Editing an antibody Fv against a Methanosarcinales UPF0033 protein

The starting design was an antibody Fv that sat across a loop, a helix and several strands of a UPF0033 domain-containing protein from Methanosarcinales. All structures and effects on binding here came from a structure prediction model, and none was measured.

Target sequence: MIEVFGDTLKYHKRPLYFIMECLDARGLTCPIPLFYVKQRIEGMESGSLLEVFADDEKAKKTIPRWCGMHSHEVLEIVELGECFKILIRKS

Starting Fv: VH: QVQLQESGAEVMKPGASVKISCKATGYTITDDVLEWMKQRPGGGLEYIGEIDPKKGKIYYNEKFKGKATFTADTSSNTAYMQLSSLTSEDSAVYYCARVHRSNRYWGQGTTLTVSS VL: DIELTQSPATLSVTPGDSVSLSCRASQSVSHYLHWYQQKSHEPPRLLIKYVNTRESGIPSRFSGSGSGTDFTLSINSVETEDFGMYFCGQLQERPVTFGGGTKLEIK

The predicted pose of the binder on its target:
Amino acid sequence: MIEVFGDTLKYHKRPLYFIMECLDARGLTCPIPLFYVKQRIEGMESGSLLEVFADDEKAKKTIPRWCGMHSHEVLEIVELGECFKILIRKS
Amino acid sequence: QVQLQESGAEVMKPGASVKISCKATGYTITDDVLEWMKQRPGGGLEYIGEIDPKKGKIYYNEKFKGKATFTADTSSNTAYMQLSSLTSEDSAVYYCARVHRSNRYWGQGTTLTVSS
Amino acid sequence: DIELTQSPATLSVTPGDSVSLSCRASQSVSHYLHWYQQKSHEPPRLLIKYVNTRESGIPSRFSGSGSGTDFTLSINSVETEDFGMYFCGQLQERPVTFGGGTKLEIK
């Protein structure tokens, strides 16, 4: 799930149902973060948002590239110090 | 077809308690989180809180702690909200809503009138 | 709590006019903002999710824009069925909060 985010993230303040829209890929290296992004997005409704947390710098390029190829929108990429977040809207 | 049927309108005296029911059909209440909302005359919406019947987790908006209590009865597929120590400020329409993915499926609302 | 401030409180328009409704958040809600329509004696109805994604069955004359703290619902060529109340709501953090609403009424 997302229990490995530590106490610097505010995701536990979100509505109880919100956890299903987060993907923790920290500690994973290419191509694994992208594989999980693909898997999670397949199960989502169109227009829904996915937050991806990762720390492999290659994922910062490969995930947005894959999203663009499949018409998913990358809304933002946010540096969080030891990791980053990519916010994706499923097309 | 998913449907949430709330209990009927209530007229109550100050100091009393009331229990509003929200019966689900078309899905099992343990499959999704249920939210409770308050809407006073004039249109403002307030989130009271939510219950995850599967995980047994409940969140109350701080404003409603001690006022609202949520329960769920899986055998009758019904969620409940009890409001205690009623005052005129509790007069409102109360909604339950199923949250499924990004969608809310609203009950028809329960009108509560608290008058002396 | 994240406060949402809607303006104007009331819009009086003639069918065929185009309007914009504003929603401002006291702190960033990123893209976790929805728009709802409410007719008299009905529960709210989801129009736009996540800023700009129309819910199924919502006419294309409704559109949303913005991010962070400033959001807009636009209605191009208002129809008579569009009159009613409009609320924004944020899901960035608990408690979930709503704006005070904008009433769209016939001039």
């Amino acid at each position: 799930m997302i229990e490995v985010f530590g106490d610097t993230l505010k995701y536990h303040k979100r509505p109880l149902y919100f956890i299903m829209e987060c993907l923790d890929a920290r500690g994973l290296t290419c191509p694994i973060p992208l594989f999980y992004v693909k898997q999670r997005i397949e199960g989502m409704e169109s227009g829904s948002l996915l937050e991806v947390f990762a720390d492999d710098e290659k994922a910062k390029k490969t995930i947005p590239r894959w999203c663009g190829m499949h018409s998913h929108e990358v809304l933002e990429i946010v540096e969080l110090g030891e990791c980053f977040k990519i916010l994706i809207r499923k097309s | 077809q998913v449907q949430l049927q709330e209990s009927g309108a209530e007229v109550m005296k100050p100091g009393a308690s009331v229990k509003i029911s929200c019966k689900a059909t078309g899905y099992t209440i343990t499959d999704d989180v249920l939210e409770w909302m308050k809407q006073r005359p004039g249109g403002g919406l307030e989130y009271i809180g939510e219950i995850d019947p599967k995980k047994g987790k409940i969140y109350y908006n701080e404003k409603f702690k001690g006022k609202a209590t949520f329960t769920a009865d899986t055998s009758s597929n019904t969620a409940y909200m009890q409001l205690s120590s009623l005052t005129s400020e509790d007069s409102a329409v109360y909604y339950c809503a199923r949250v499924h993915r990004s969608n809310r499926y609203w009950g028809q609302g329960t009108t509560l009138t608290v008058s002396s | 709590d994240i406060e949402l401030t809607q303006s104007p409180a009331t819009l009086s328009v003639t069918p065929g006019d185009s309007v914009s409704l504003s929603c401002r958040a006291s702190q960033s809600v990123s893209h976790y903002l929805h728009w709802y329509q409410q007719k008299s004696h009905e529960p709210p109805r989801l129009l736009i999710k996540y800023v700009n994604t129309r819910e199924s069955g919502i006419p294309s004359r409704f559109s949303g824009s913005g991010s962070g703290t400033d959001f807009t619902l636009s209605i191009n060529s208002v129809e008579t069925e569009d009159f009613g109340m409009y609320f924004c709501g944020q899901l960035q953090e608990r408690p979930v909060t709503f704006g005070g609403g904008t009433k769209l009424e016939i001039k």

Numbering is sequential along each chain. H: and L: mark the binder's heavy and light chains, and residues without a prefix belong to the target.

The heavy chain covered Leu16 and Tyr17 on the helix. CDR-L3 ran along the loop from His12 to Pro15, while CDR-L1 and CDR-L2 lay on the strands around Leu49, Leu87 and Arg89. Each round edited the template, meaning the best design up to that point.

Round 1 combined H:R104K in CDR-H3 with L:S30Y in CDR-L1. H:Arg104 had hydrogen bonded to Tyr17, and L:Ser30 had grazed Glu76 and Leu87. The pair was expected to weaken the complex, so the template stayed. The variant had no reliable pose. Lysine may have missed arginine's bond, or tyrosine may have crowded the strands.

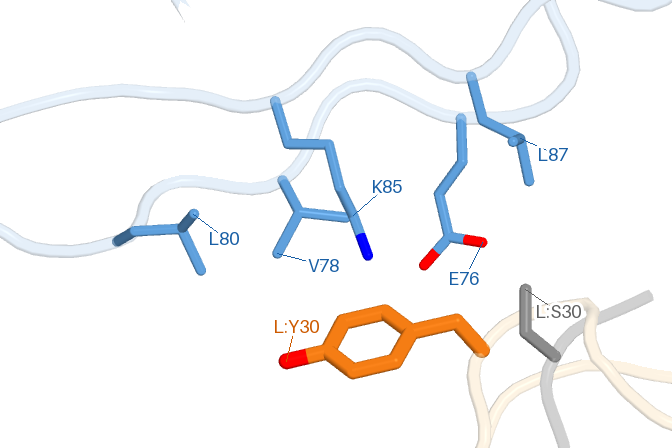
L:S30Y near Glu76 and Leu87, with the old side chain in gray, the new one in orange and target residues in blue. Throughout, dashed lines are the polar contacts of just the one model drawn; the text goes by what most predictions agree on, which may be fewer bonds.

Round 2 tried H:D52R in CDR-H2 and L:Y50T in CDR-L2. H:Asp52 had only brushed Leu16, whereas L:Tyr50 had packed on Ser48 and Leu49 and bonded to Glu21 and, through its backbone, Arg89. From what the model said, the edits likely diminished binding, and they were dropped. The pose was uncertain. Threonine probably could not cover what the ring had, though the charge reversal could also have mattered.

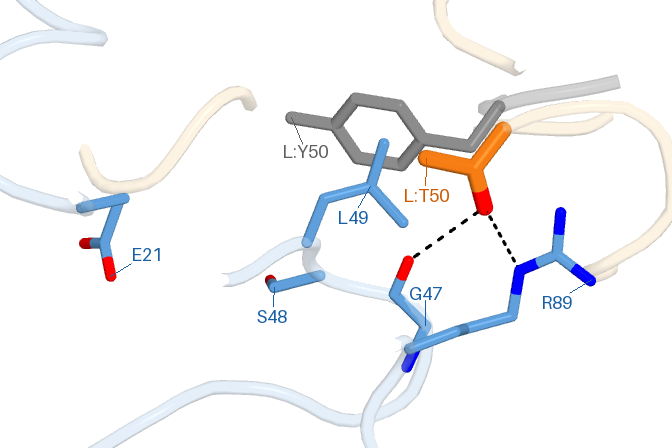
L:Y50T beside Glu21, Ser48, Leu49 and Arg89.

Round 3 paired L:T53V with L:R94N. L:Thr53 in CDR-L2 had rested on Gly47. L:Arg94 in CDR-L3 had lain along Lys13, Arg14 and Pro15, hydrogen bonding to the loop's backbone. The change was predicted to hurt binding badly and was discarded. No dependable placement emerged. Asparagine may have offered the loop too little packing surface, but the lost threonine hydroxyl was another candidate.

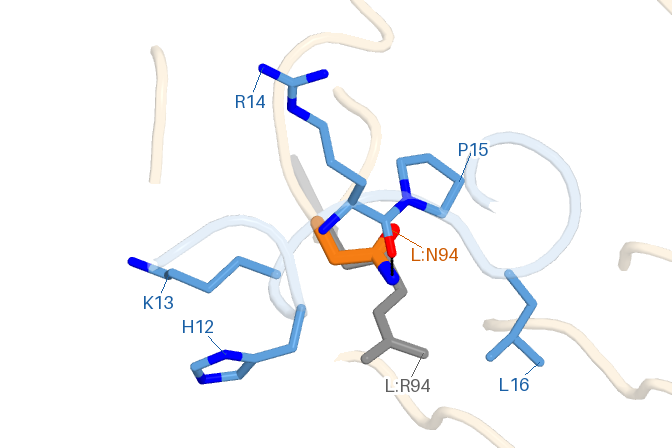
L:R94N along the loop from His12 to Leu16.

Round 4 made L:R94I alone, replacing the same arginine that bonded to the backbone of His12, Lys13 and Arg14. It left the predicted hold on the target tighter and became the template. Isoleucine gave up the side-chain bonds but kept the backbone pairing with Lys13 and the packing from Lys13 to Pro15. L:Tyr32 also gained contact with Leu87, and L:Leu91 with Phe18. A nonpolar side chain probably suited the proline and neighboring aliphatic stems, without adding positive charge to a basic loop.

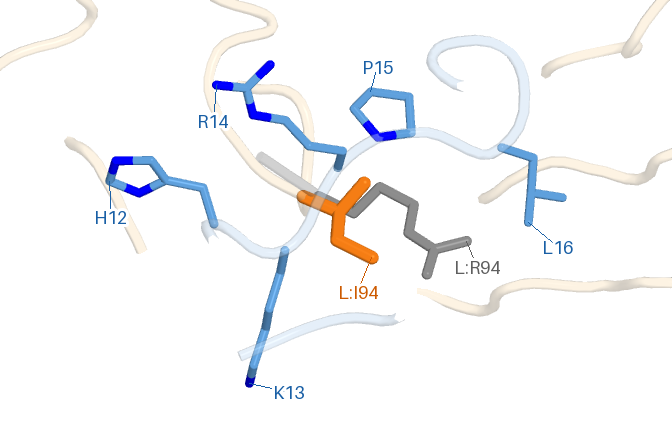
L:R94I beside Lys13, Arg14 and Pro15.

Round 5 tested L:Y32M in CDR-L1. The tyrosine had packed on Phe18, Leu49, Glu51 and Leu87 and hydrogen bonded to Glu51. Put simply, the edit was predicted to make the binder stick much less tightly, and it was rejected. The model could not place this variant with confidence. Flexible methionine was probably a poor substitute for a flat, rigid ring on this patch.

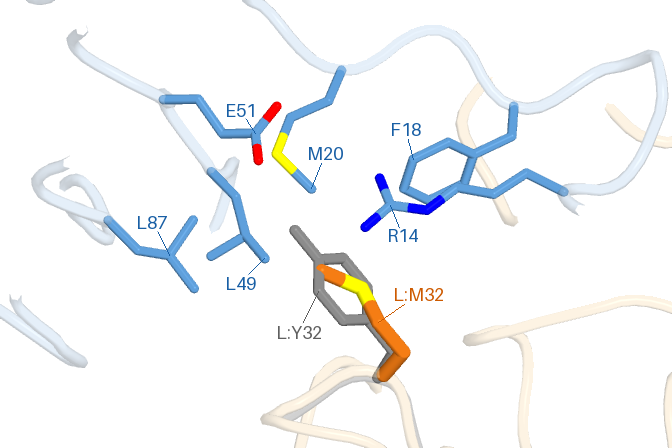
L:Y32M among Phe18, Leu49, Glu51 and Leu87.

Round 6 brought together H:R101Q and L:I94E. H:Arg101 in CDR-H3 had bonded to the Gly43 backbone and packed on Glu45, while L:Ile94 had lined the loop. These edits were expected to weaken the complex and were not kept. Glutamine still touched Glu45 but lost the Gly43 bond, and glutamate retained isoleucine's contacts. The cost may have been that missing bond, or a charge placed against Pro15.

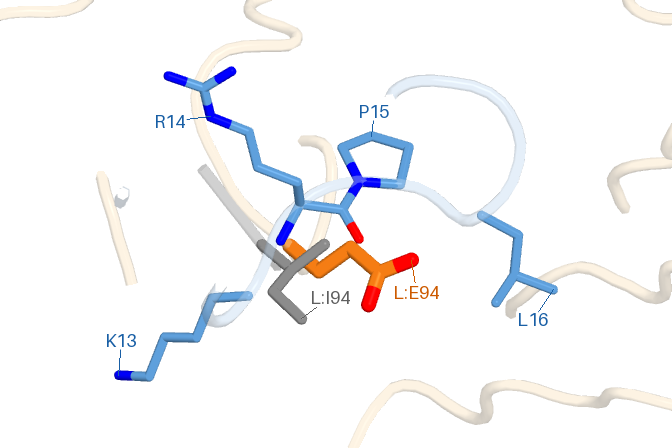
L:I94E next to Lys13, Arg14 and Pro15.

Round 7 introduced H:Y59F and H:S102L. H:Tyr59 in CDR-H2 had skimmed Leu16, and H:Ser102 in CDR-H3 had hydrogen bonded to Glu21. By the model's account, binding likely fell sharply, so the template stood. There was no trustworthy pose. Both edits removed a hydroxyl, and leucine may also have been too bulky beside Glu21.

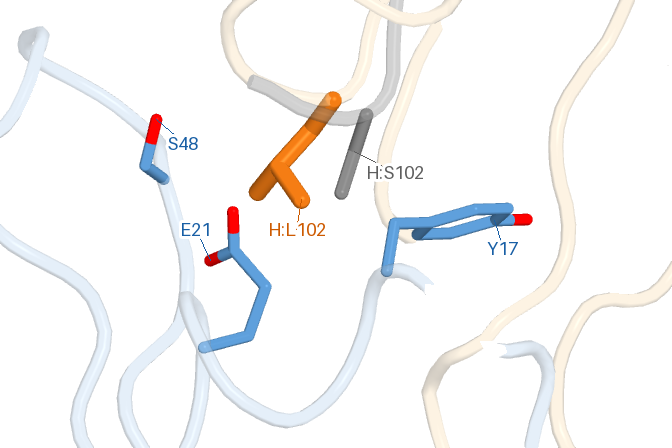
H:S102L near Tyr17, Glu21 and Ser48, laid onto the template's pose.

Round 8 changed one residue, L:S30T, where serine had lightly touched Glu76 and Leu87. The change was computed to hurt binding severely and was set aside. The pose became unreliable, and such light contacts did not explain so large an effect. Since tyrosine had also been in a losing variant, this spot may tolerate little beyond serine.

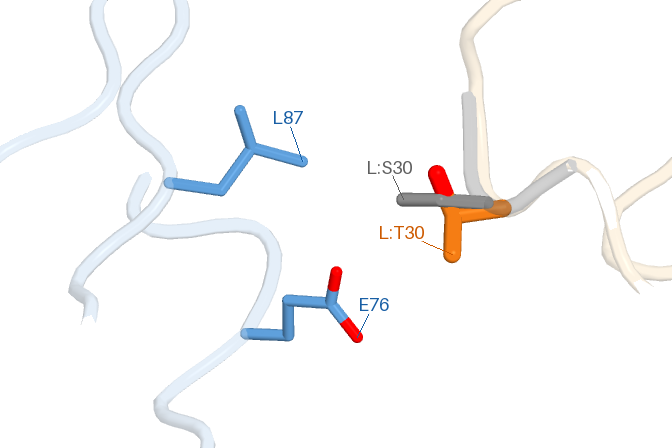
L:S30T beside Glu76 and Leu87.

Round 9 combined L:N52E in CDR-L2 with L:L91F in CDR-L3. L:Asn52 had hydrogen bonded to Arg89, and L:Leu91 had packed on Phe18. Together they left the modelled hold tighter, and both entered the template. Glutamate packed on Arg89 and formed a salt bridge with it, despite lying near Glu73. Phenylalanine only grazed Pro15 and Tyr17, and L:Tyr32 lost its Leu87 contact. The salt bridge seemed the likelier source of the gain, though neither edit was tested alone.

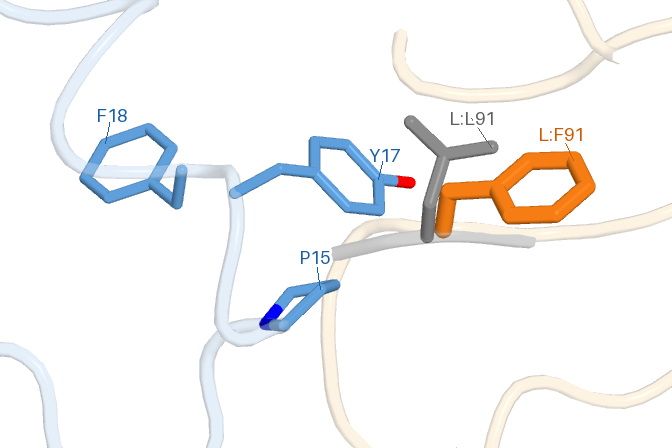
L:L91F near Pro15, Tyr17 and Phe18.

Round 10 made L:V51A and L:F91N. L:Val51 in CDR-L2 had brushed Arg89, and L:Phe91 had made only glancing contact with Pro15 and Tyr17. In short, the pair was predicted to make the binder stick more tightly, and it was carried forward. Alanine had no consistent target contact, while asparagine hydrogen bonded to Tyr17 and packed on Phe18. H:Glu50 gained packing on Tyr17, L:Tyr32 on Phe18, and L:Gln92 bonded to His12, although L:Glu93 left Lys13. A compact polar partner for Tyr17 may have let the surrounding loops settle closer.

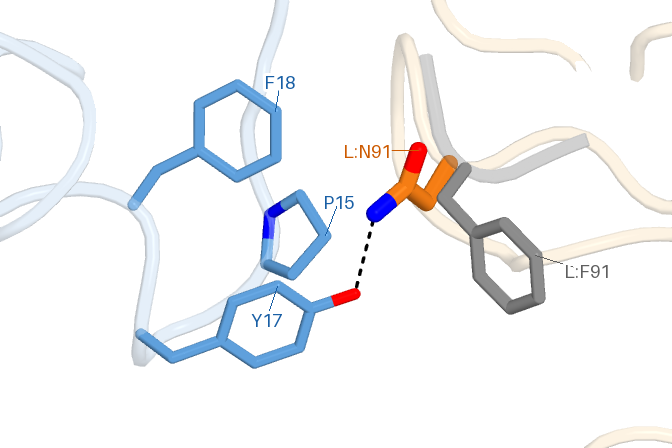
L:F91N among Pro15, Tyr17 and Phe18.

Round 11 tried L:Y32F and L:Q92Y. L:Tyr32 had packed on Phe18, Leu49 and Glu51, with a hydrogen bond to Glu51. L:Gln92 in CDR-L3 had bonded to His12 and Arg14 and packed on His12. The edits were expected to strengthen the complex, and they formed the new template. Phenylalanine packed on Leu49, Glu51 and Leu87, while tyrosine lay against His12 and bonded through its backbone to His12 and Arg14. The Glu51 bond disappeared, as did those from L:Tyr50 to Glu21 and L:Glu93 to His12. Aromatic packing apparently outweighed these losses.

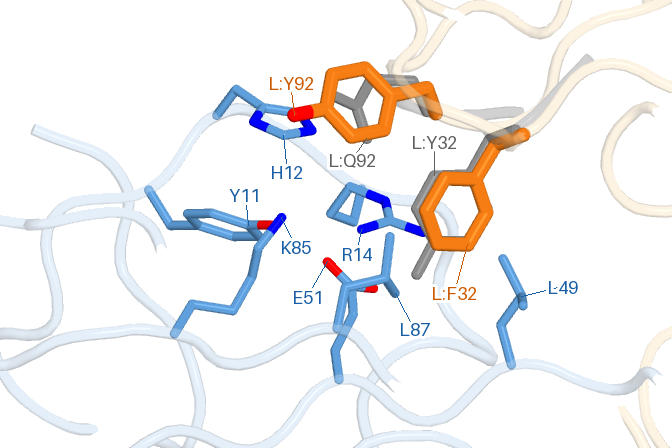
L:Y32F and L:Q92Y with His12, Arg14, Leu49, Glu51 and Leu87.

Round 12 placed H:V99T and H:S102T in CDR-H3. H:Val99 had packed on Tyr17, and H:Ser102 had bonded to Glu21 through its backbone. According to the model, the pair likely diminished binding greatly, and it was dropped. H:Thr99 still packed on Tyr17, but H:Thr102 had no steady contact. New salt bridges from H:Arg101 to Glu21 and H:Arg104 to Glu45 did not compensate. Branching at 102 may have shifted the loop, or polarity at 99 may have suited the ring less well.

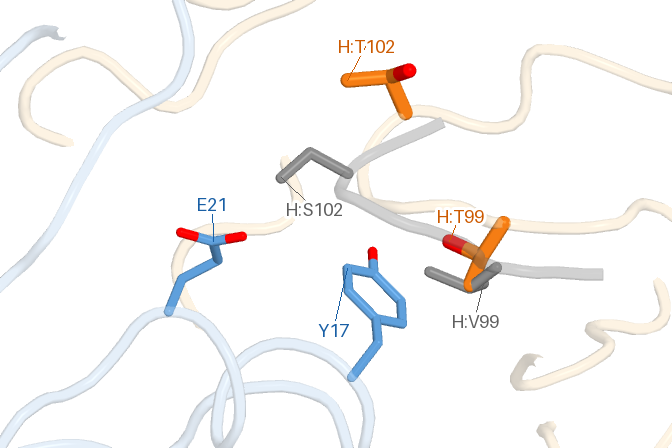
H:V99T and H:S102T near Tyr17 and Glu21.

Round 13 paired L:Y92R with L:I94Q. L:Tyr92 had lain against His12 with backbone bonds to His12 and Arg14, and L:Ile94 had packed from Lys13 to Pro15. The change was predicted to hurt binding heavily and was not adopted. Arginine lost His12 and sat near Arg14 and Lys85, while L:His31 lost Leu87. Glutamine kept isoleucine's contacts. Charge repulsion was a plausible cause, perhaps compounded by another polar residue at 94.

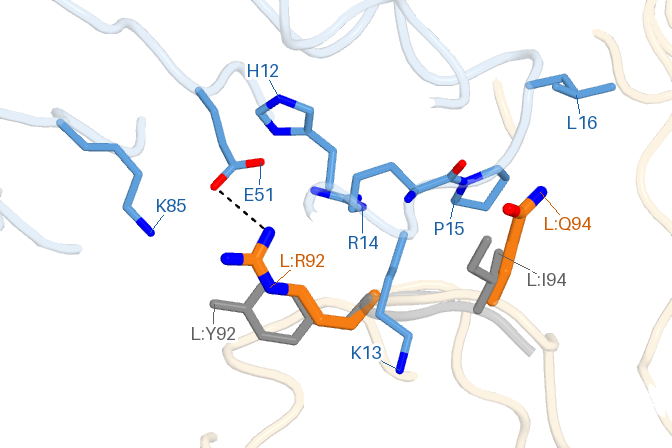
L:Y92R and L:I94Q by His12, Lys13, Arg14, Pro15 and Lys85.

Round 14 tested H:R104S and L:Y92W. By then H:Arg104 only grazed Tyr17, while L:Tyr92 still packed on His12 and bonded to the loop. The edits left the predicted hold far looser, so the template remained. No clear pose was found. Tryptophan may have been too wide, or the arginine may have supported CDR-H3 in ways its target contacts did not show.

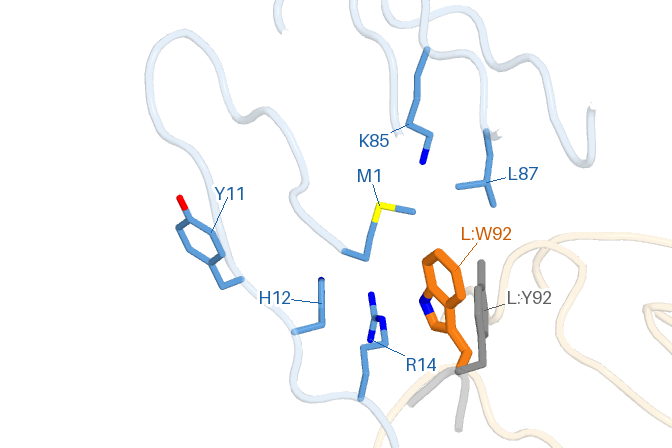
L:Y92W near Tyr11, His12, Arg14 and Lys85.

Round 15 made L:Y50L and L:E93W. L:Tyr50 had covered Ser48 and Leu49 with a backbone bond to Arg89, and L:Glu93 in CDR-L3 had packed on His12. Put simply, the binder was expected to stick far less tightly, and the edits were discarded. Its placement was again uncertain. Leucine may have matched the strand less well than tyrosine, while tryptophan replaced an acid beside a basic loop with considerable bulk.

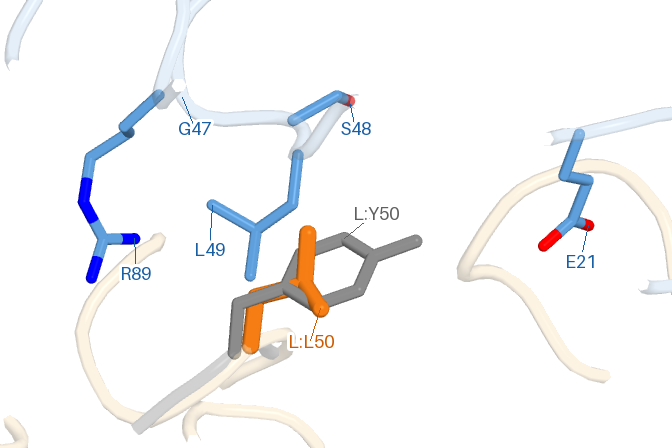
L:Y50L near Ser48, Leu49 and Arg89, laid onto the template's pose.

Round 16 combined H:S102Y and L:N91L. H:Ser102 had made its backbone bond to Glu21, and L:Asn91 had bonded to Tyr17. The pair was expected to weaken the complex greatly and was rejected. The model settled on no convincing pose. Leucine could not make asparagine's bond, but earlier templates had tolerated it at 91, so crowding by tyrosine at 102 seemed the stronger suspect.

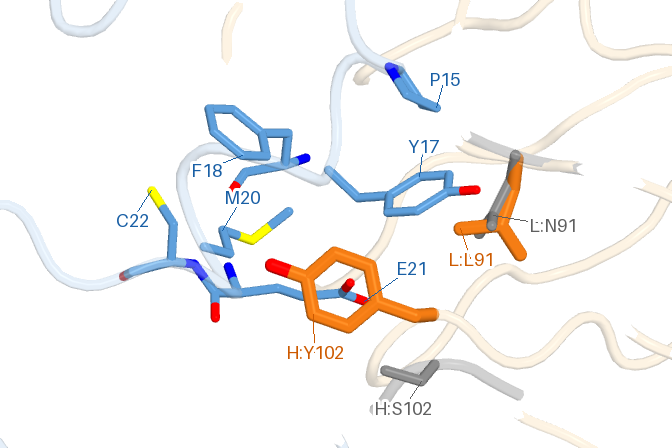
H:S102Y and L:N91L around Tyr17, Phe18 and Glu21, laid onto the template's pose.

Round 17 tried H:S102K and L:Y50H, replacing the serine bonded to Glu21 and the tyrosine over Ser48 and Leu49. From what the model said, binding likely dropped steeply, and neither edit was kept. Lysine packed on Tyr17, Phe18 and Glu21 and formed a salt bridge with Glu21, while H:Glu35 gained a bond to Tyr17. Histidine kept Leu49 and the Arg89 backbone bond but lost Ser48, and L:Thr53 lost a bond to Arg89. The new contacts apparently could not offset poorer strand coverage or the cost of fitting in lysine.

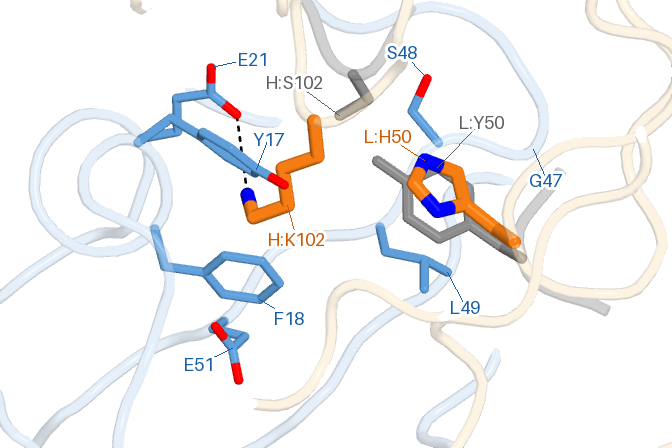
L:Y50H and H:S102K with Tyr17, Phe18, Glu21, Ser48 and Leu49.

The best design was the round 11 template, with a confidently modelled interface and predicted binding far better than the start. It carried L:Y32F, L:V51A, L:N52E, L:L91N, L:Q92Y and L:R94I, with the heavy chain unchanged.

Final Fv: VH: QVQLQESGAEVMKPGASVKISCKATGYTITDDVLEWMKQRPGGGLEYIGEIDPKKGKIYYNEKFKGKATFTADTSSNTAYMQLSSLTSEDSAVYYCARVHRSNRYWGQGTTLTVSS VL: DIELTQSPATLSVTPGDSVSLSCRASQSVSHFLHWYQQKSHEPPRLLIKYAETRESGIPSRFSGSGSGTDFTLSINSVETEDFGMYFCGQNYEIPVTFGGGTKLEIK

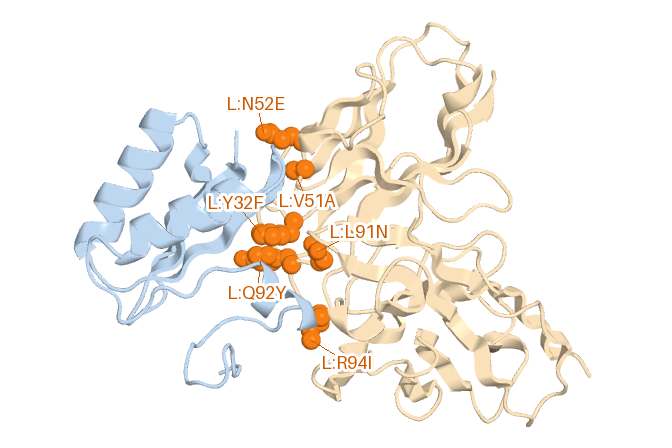
The final complex, with the target in pale blue, the binder in pale orange and side chains that differ from the start as orange spheres.

Along the target's His12 to Pro15 loop, the predictions favored backbone hydrogen bonds backed by uncharged packing, with isoleucine at L:94 and tyrosine at L:92. On the strands, they favored phenylalanine at L:32 over Leu49 and Leu87, tyrosine at L:50 over Ser48 and Leu49, and an acid at L:52 facing Arg89. On the helix, the preferred design kept H:Val33 and H:Val99 against Tyr17, H:Glu50 bonded to the Leu16 backbone, and a small polar partner for Tyr17 at L:91.

The predictions argued against positive charge near Arg14 and Lys85, giving up the ring at L:32 or the tyrosine at L:50, and enlarging the serines at L:30 and H:102. Only L:R94I, L:Y32M and L:S30T were tested alone, so the other preferences remained inferences from paired edits or retained contacts.